# Mutational analysis of a nanobody designed against a BrnT family toxin

The target was a bacterial BrnT family toxin.

Target sequence: MEIEWDEIKRFANLRKHGYDLAEAGMVFETPYLIDLDLRRDYGEDRWIVLGYLKGDLIVLVYTDRGEKARIISLRKATLKERRIYEKRITYRL

Starting nanobody, numbered sequentially along the chain: QVQLQESGGGLVQAGGSLRLSCAASGNIDSAIVVGWYRQAPGKERELVAGIGTFTPDDYADSVKGRFTISRDNAKNTVYLQMNSLKPEDTAVYYCAVYTASGNRIGRYNAYWGQGTQVTVSS

All structures and binding changes came from computational prediction, not from laboratory measurement.

## 1. Binder position 98

Mutating tyrosine 98 to isoleucine was disfavored by the calculation relative to the starting design, the initial reference. In CDR3, Tyr98 lay against target Leu36 and Leu38, whereas Ile98 reached only Leu36. The shorter side chain probably covered too little of this hydrophobic pair.

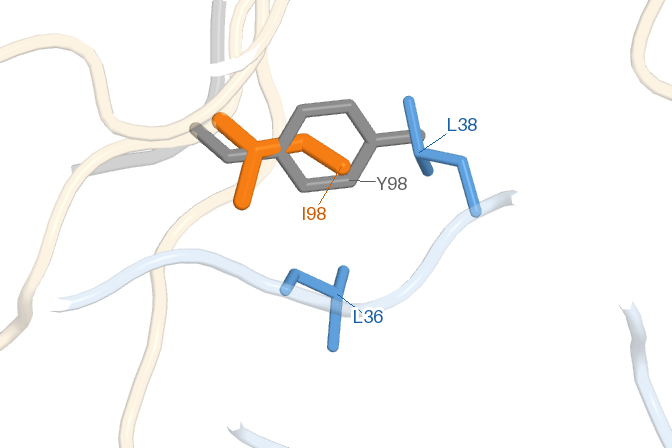
Tyrosine 98 to isoleucine beside target Leu36 and Leu38, with the old side chain gray, the new one orange and target residues blue. The close-ups each come from a single predicted structure, whose polar contacts are dashed; the description keeps to bonds found in a majority of the models.

## 2. Binder positions 53, 105 and 108

This variant combined threonine 53 to proline, isoleucine 105 to valine and tyrosine 108 to tryptophan, and the predicted effect was strongly negative. No reliable binding geometry emerged. The mutations removed hydroxyls that had hydrogen-bonded to target Asp35 and Asp45, a possible explanation.

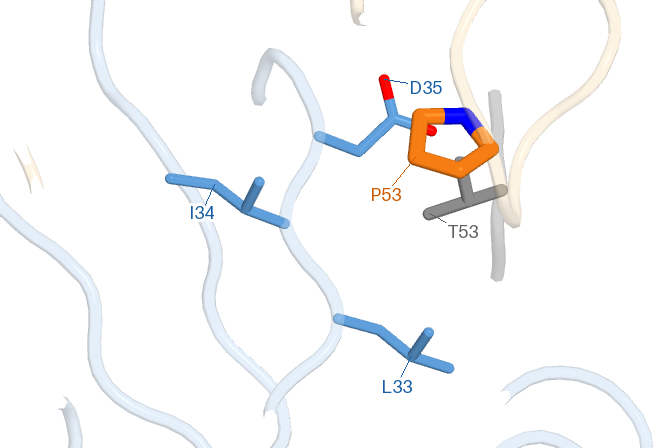
Threonine 53 to proline near target Leu33, Ile34 and Asp35.

## 3. Binder positions 53 and 108

The calculation disfavored threonine 53 to tryptophan with tyrosine 108 to glutamate. Trp53 reached target Leu33, Arg88 and Tyr91 but gave up threonine's side-chain hydrogen bonds. Glu108 lost the tyrosine's contacts with target Leu36, Asp45 and Trp47, possibly through repulsion by Asp45.

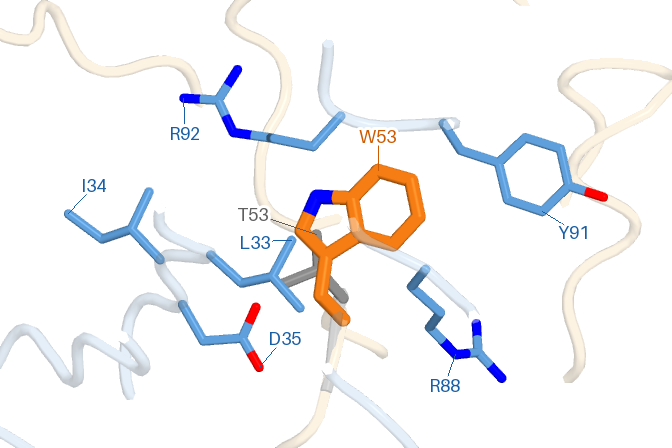
Threonine 53 to tryptophan among target Leu33, Asp35, Arg88 and Tyr91.

## 4. Binder positions 55, 106 and 107

Threonine 55 to methionine, glycine 106 to alanine and arginine 107 to glycine together had a negative predicted effect. Met55 kept the backbone hydrogen bond to target Asp35 but lacked the hydroxyl that also bonded there. Ala106 touched target Asp64 instead of bonding to Tyr62. Either loss could have contributed.

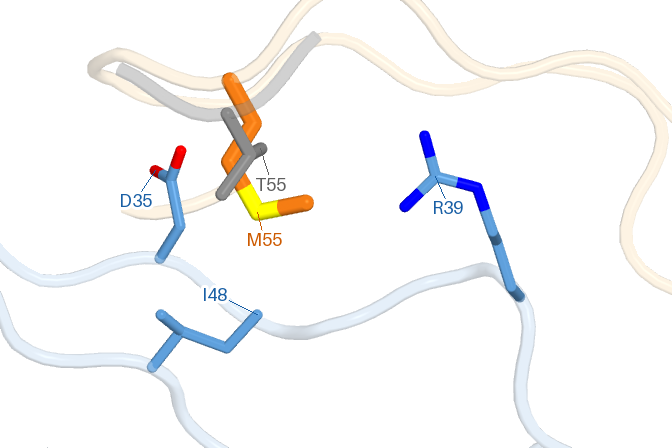
Threonine 55 to methionine beside target Asp35, Arg39 and Ile48.

## 5. Binder position 107

For arginine 107 to lysine, the predicted effect was neutral. Both side chains merely grazed target Trp47 and Asp64, so exchanging one positive charge for another apparently disturbed little.

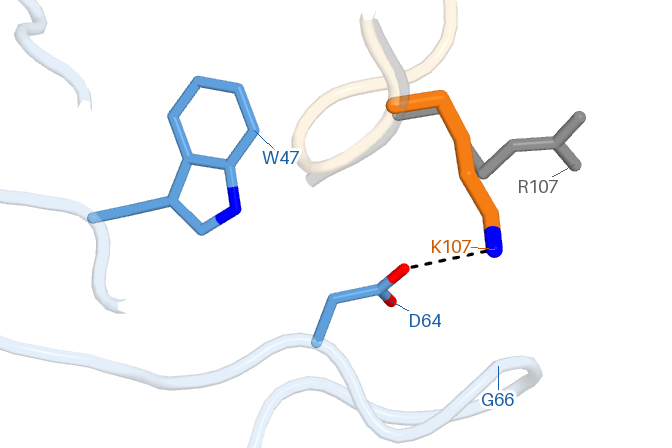
Arginine 107 to lysine near target Trp47 and Asp64.

## 6. Binder positions 52 and 58

Glycine 52 to tyrosine with aspartate 58 to asparagine, both in CDR2, was disfavored by the calculation. Tyr52 added packing against target Asp35, while binder Thr55 lost its own. Asn58 still touched target Arg39 but, being uncharged, forfeited the salt bridge, a plausible cost.

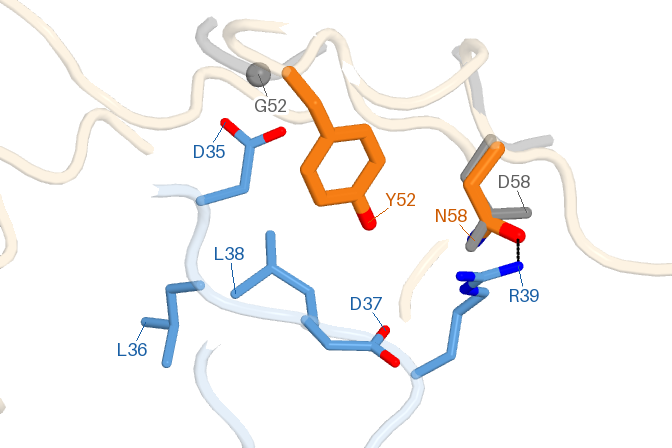
Glycine 52 to tyrosine and aspartate 58 to asparagine along target Asp35 to Arg39.

## 7. Binder positions 33 and 54

The calculation strongly disfavored valine 33 to isoleucine with phenylalanine 54 to valine, and could not place the binder confidently. Val33 had touched target Asp35, Leu36 and Leu38. Phe54 had covered a largely hydrophobic strand surface including target Leu33, Ile48 and Leu50, which valine was probably too small to span.

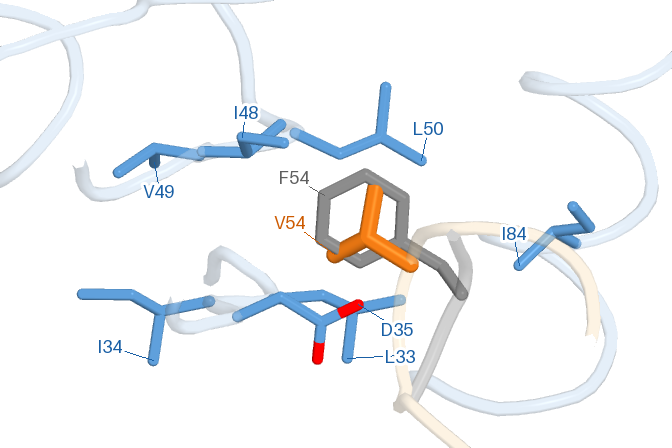
Phenylalanine 54 to valine beside target Leu33, Ile48 and Leu50.

## 8. Binder positions 30, 32 and 108

Serine 30 to aspartate, isoleucine 32 to alanine and tyrosine 108 to lysine together had a positive predicted effect, and this variant became the reference. Lys108 replaced a hydrogen bond to target Asp45 with a salt bridge while staying against Trp47. In CDR1, Ala32 retained contact with target Asp35 and Trp47, and Asp30 had no stable partner. Charge pairing may explain the gain, although no mutation was isolated.

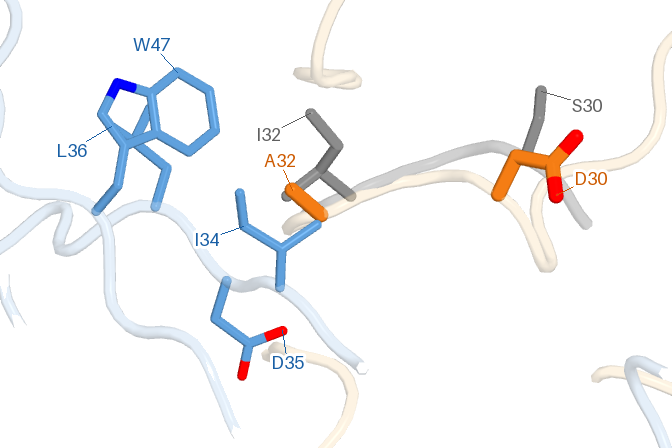
Isoleucine 32 to alanine and serine 30 to aspartate, with target Asp35 and Trp47.

## 9. Binder positions 34 and 106

For valine 34 to methionine with glycine 106 to alanine, the predicted effect was negative. Met34, like valine, hardly reached target Leu38. Ala106 gained contact with target Trp47, but binder Lys108 lost its salt bridge to target Asp45, suggesting an unhelpful adjustment of CDR3.

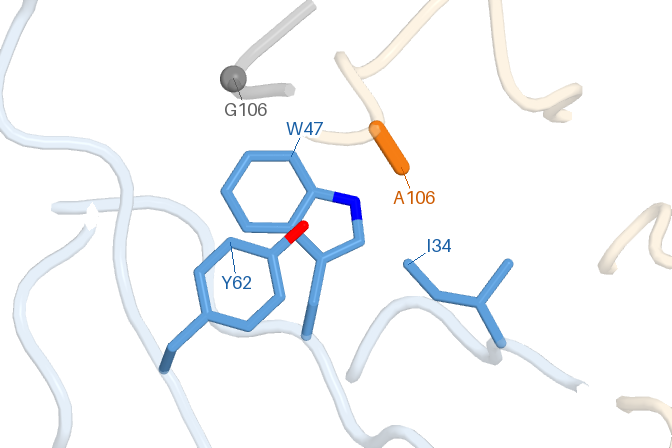
Glycine 106 to alanine near target Trp47 and Tyr62, with the old binder superimposed on the new pose.

## 10. Binder positions 55, 98 and 108

Combining threonine 55 to arginine, tyrosine 98 to isoleucine and lysine 108 to tyrosine was disfavored by the calculation. These removed, respectively, a side-chain hydrogen bond to target Asp35, packing against Leu38 and the salt bridge to Asp45. New salt bridges from binder Asp30 to target Arg88 and Arg92 apparently did not compensate.

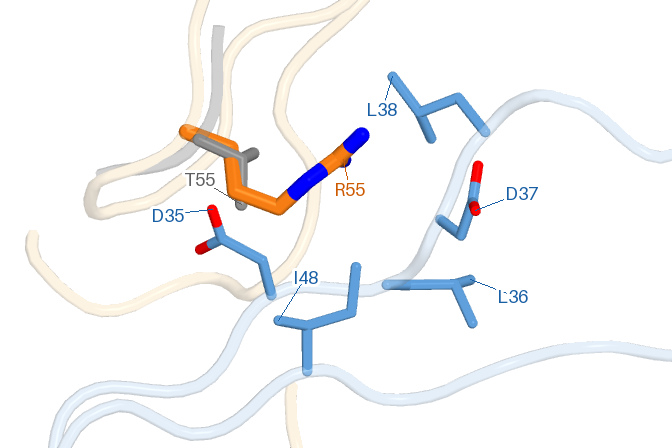
Threonine 55 to arginine beside target Asp35 and Ile48.

## 11. Binder positions 33, 53 and 54

Valine 33 to tyrosine, threonine 53 to asparagine and phenylalanine 54 to leucine produced a large negative predicted effect. Tyr33 lost target Leu36, and Leu54 lost target Ile34, Val49 and Ile84. Asn53 remained well hydrogen-bonded, so reduced hydrophobic coverage at 54 or excess bulk at 33 seemed likelier causes.

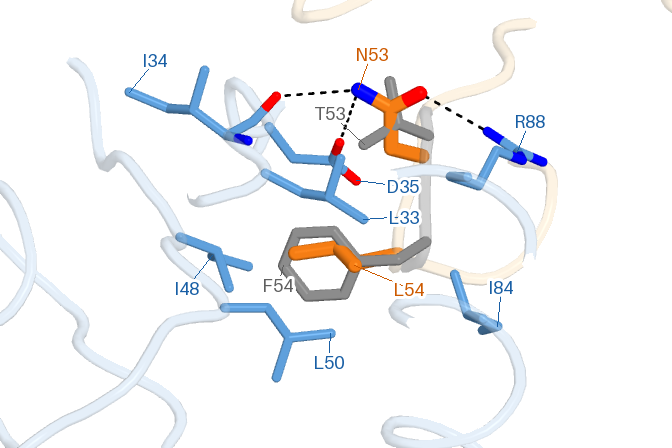
Phenylalanine 54 to leucine and threonine 53 to asparagine near target Asp35, Leu50 and Arg88.

## 12. Binder positions 31, 32 and 98

With alanine 31 to tyrosine, alanine 32 to valine and tyrosine 98 to phenylalanine, the predicted effect was negative. Tyr31 found no lasting partner, Val32 exchanged target Asp35 for Ile34, and Phe98 retained both target leucines. Binder Phe54 lost target Ile84, but the contacts offered no clear explanation.

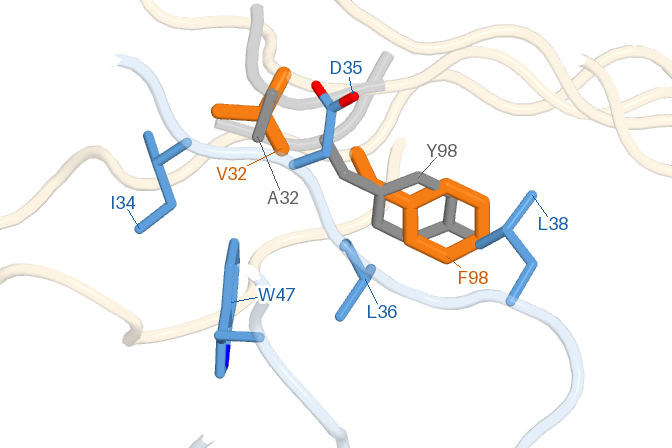
Alanine 32 to valine and tyrosine 98 to phenylalanine near target Ile34, Leu36, Leu38 and Trp47.

## 13. Binder position 52

Glycine 52 to tyrosine alone was neither favored nor disfavored by the calculation and was not retained. The ring added packing against target Asp35 and Leu38, perhaps offset by packing lost at binder Ala32 and Thr55. This pointed to Asn58 as the liability in variant 6, although the reference differed.

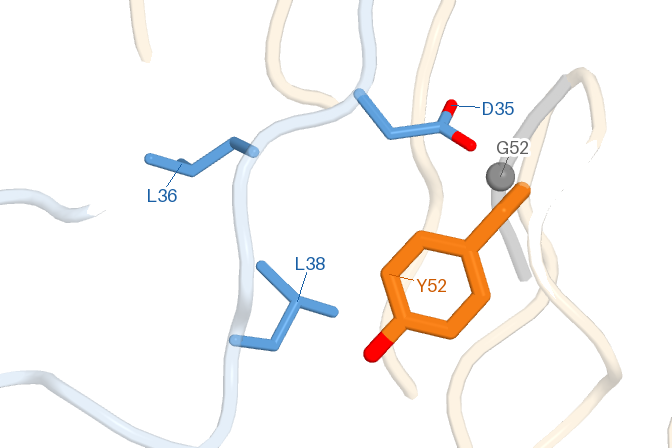
Glycine 52 to tyrosine beside target Asp35, Leu36 and Leu38.

## 14. Binder positions 32, 54 and 105

Alanine 32 to aspartate, phenylalanine 54 to tyrosine and isoleucine 105 to valine were together strongly disfavored by the calculation. The binder shifted: Asp32 disengaged, Tyr54 lost target Ile48 and Val49, and Val105 lost target Phe28 and Tyr62. An acid near target Asp35, a hydroxyl on a hydrophobic surface and a shortened side chain were all plausible costs.

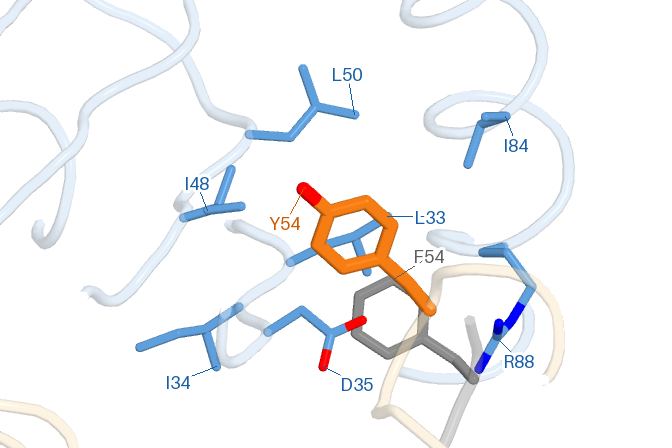
Phenylalanine 54 to tyrosine near target Ile48, Leu50 and Arg88, with the old binder superimposed on the new pose.

## 15. Binder position 33

Valine 33 to alanine was favored by the calculation and entered the reference. Ala33 kept contact with target Leu38 and lost Leu36, so added contacts did not explain the gain. The smaller side chain may have eased crowding.

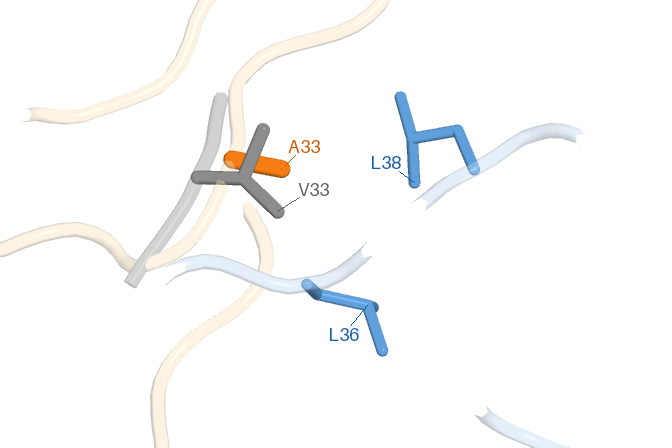
Valine 33 to alanine beside target Leu36 and Leu38.

## 16. Binder positions 52, 98 and 100

For glycine 52 to asparagine, tyrosine 98 to isoleucine and alanine 100 to tyrosine, the predicted effect was strongly negative. Asn52 hydrogen-bonded to the backbone of target Leu36, and Tyr100 reached target Ile34 as well as Trp47. Ile98 again lost target Leu38, which probably contributed but did not clearly account for so large a decline.

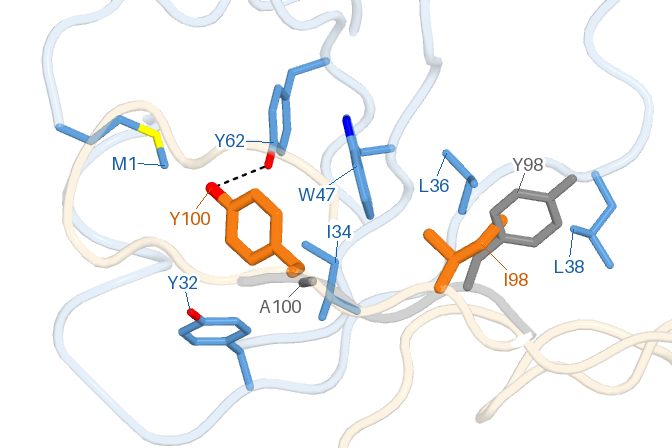
Alanine 100 to tyrosine and tyrosine 98 to isoleucine near target Ile34, Leu36, Leu38 and Trp47.

## 17. Binder positions 52 and 102

Glycine 52 to tyrosine with glycine 102 to arginine had a positive predicted effect, and both were carried forward. Tyr52 lay against target Asp35 and Leu38 and, unlike in variant 13, hydrogen-bonded to the Leu38 backbone. Binder Ala33 may have made room for the ring. Arg102 formed no persistent contact, but a contribution could not be excluded.

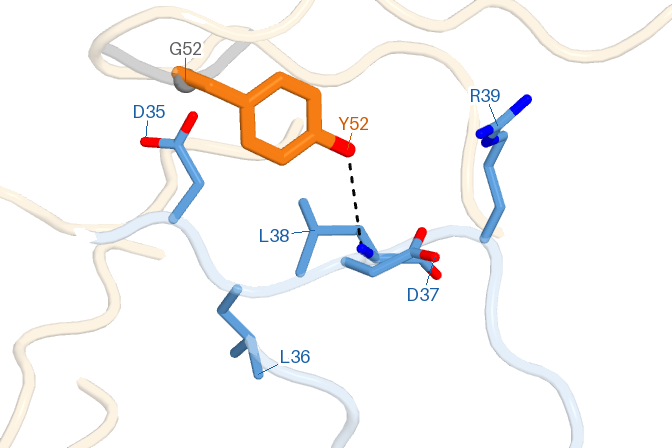
Glycine 52 to tyrosine along target Asp35 to Arg39.

## 18. Binder positions 32, 35 and 98

The combination of alanine 32 to lysine, glycine 35 to glutamine and tyrosine 98 to arginine was heavily disfavored by the calculation. No dependable complex was obtained. The replaced residues had faced target Asp35, Leu36 and Leu38, where long polar side chains probably fitted poorly beside the leucines.

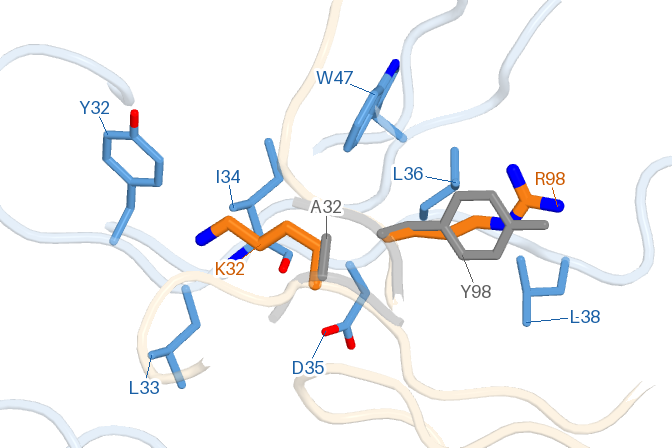
Alanine 32 to lysine and tyrosine 98 to arginine near target Asp35, Leu36 and Leu38, with the variant superimposed on the reference pose.

## 19. Binder positions 33 and 98

Alanine 33 to proline with tyrosine 98 to phenylalanine gave a large negative predicted effect. Both new residues touched target Leu36 and Leu38, but binder Ala32 lost its packing against target Asp35 and its backbone hydrogen bond with Leu36. Proline may have distorted CDR1, although removal of the Tyr98 hydroxyl was never tested alone.

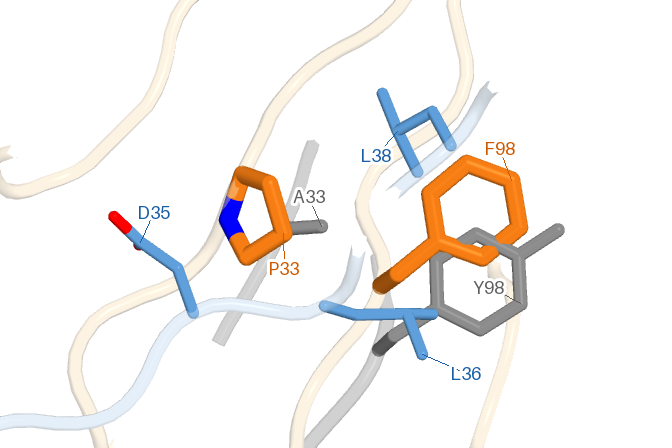
Tyrosine 98 to phenylalanine and alanine 33 to proline beside target Asp35, Leu36 and Leu38.

## Final design and target preferences

Variant 17 was the best design, strongly favored over the start and with a confidently predicted interface. It carried the new residues Asp30, Ala32, Ala33, Tyr52, Arg102 and Lys108.

Final sequence: QVQLQESGGGLVQAGGSLRLSCAASGNIDDAAAVGWYRQAPGKERELVAGIYTFTPDDYADSVKGRFTISRDNAKNTVYLQMNSLKPEDTAVYYCAVYTASRNRIGRKNAYWGQGTQVTVSS

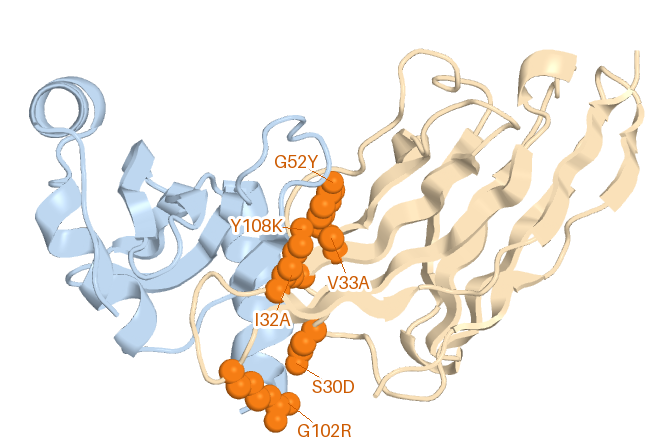
The final complex, with the target pale blue, the binder pale orange and side chains that differ from the start as orange spheres.

The predictions favored a binder centered on the target segment from Leu33 to Arg39. In CDR2, the small polar Thr53 and Thr55 hydrogen-bonded to target Asp35, while Phe54 spread a nonpolar ring over target Leu33, Ile48 and Leu50. Small binder residues at 32 and 33 accompanied aromatic Tyr52 and Tyr98 around target Leu36 and Leu38, and hydrophobic Ile105 met target Met1, Phe28 and Tyr62. Complementary charges completed the interface, with binder Asp30, Asp58 and Lys108 pairing with target Arg92, Arg39 and Asp45, respectively.

The predictions disfavored every variant that replaced binder Thr53, Phe54, Thr55, Asp58, Tyr98, Ile105 or Gly106, placed a charge at 32, or introduced proline or greater bulk at 33. Among these, only isoleucine at 98 was tested alone, so the other cautions rested on combined mutations.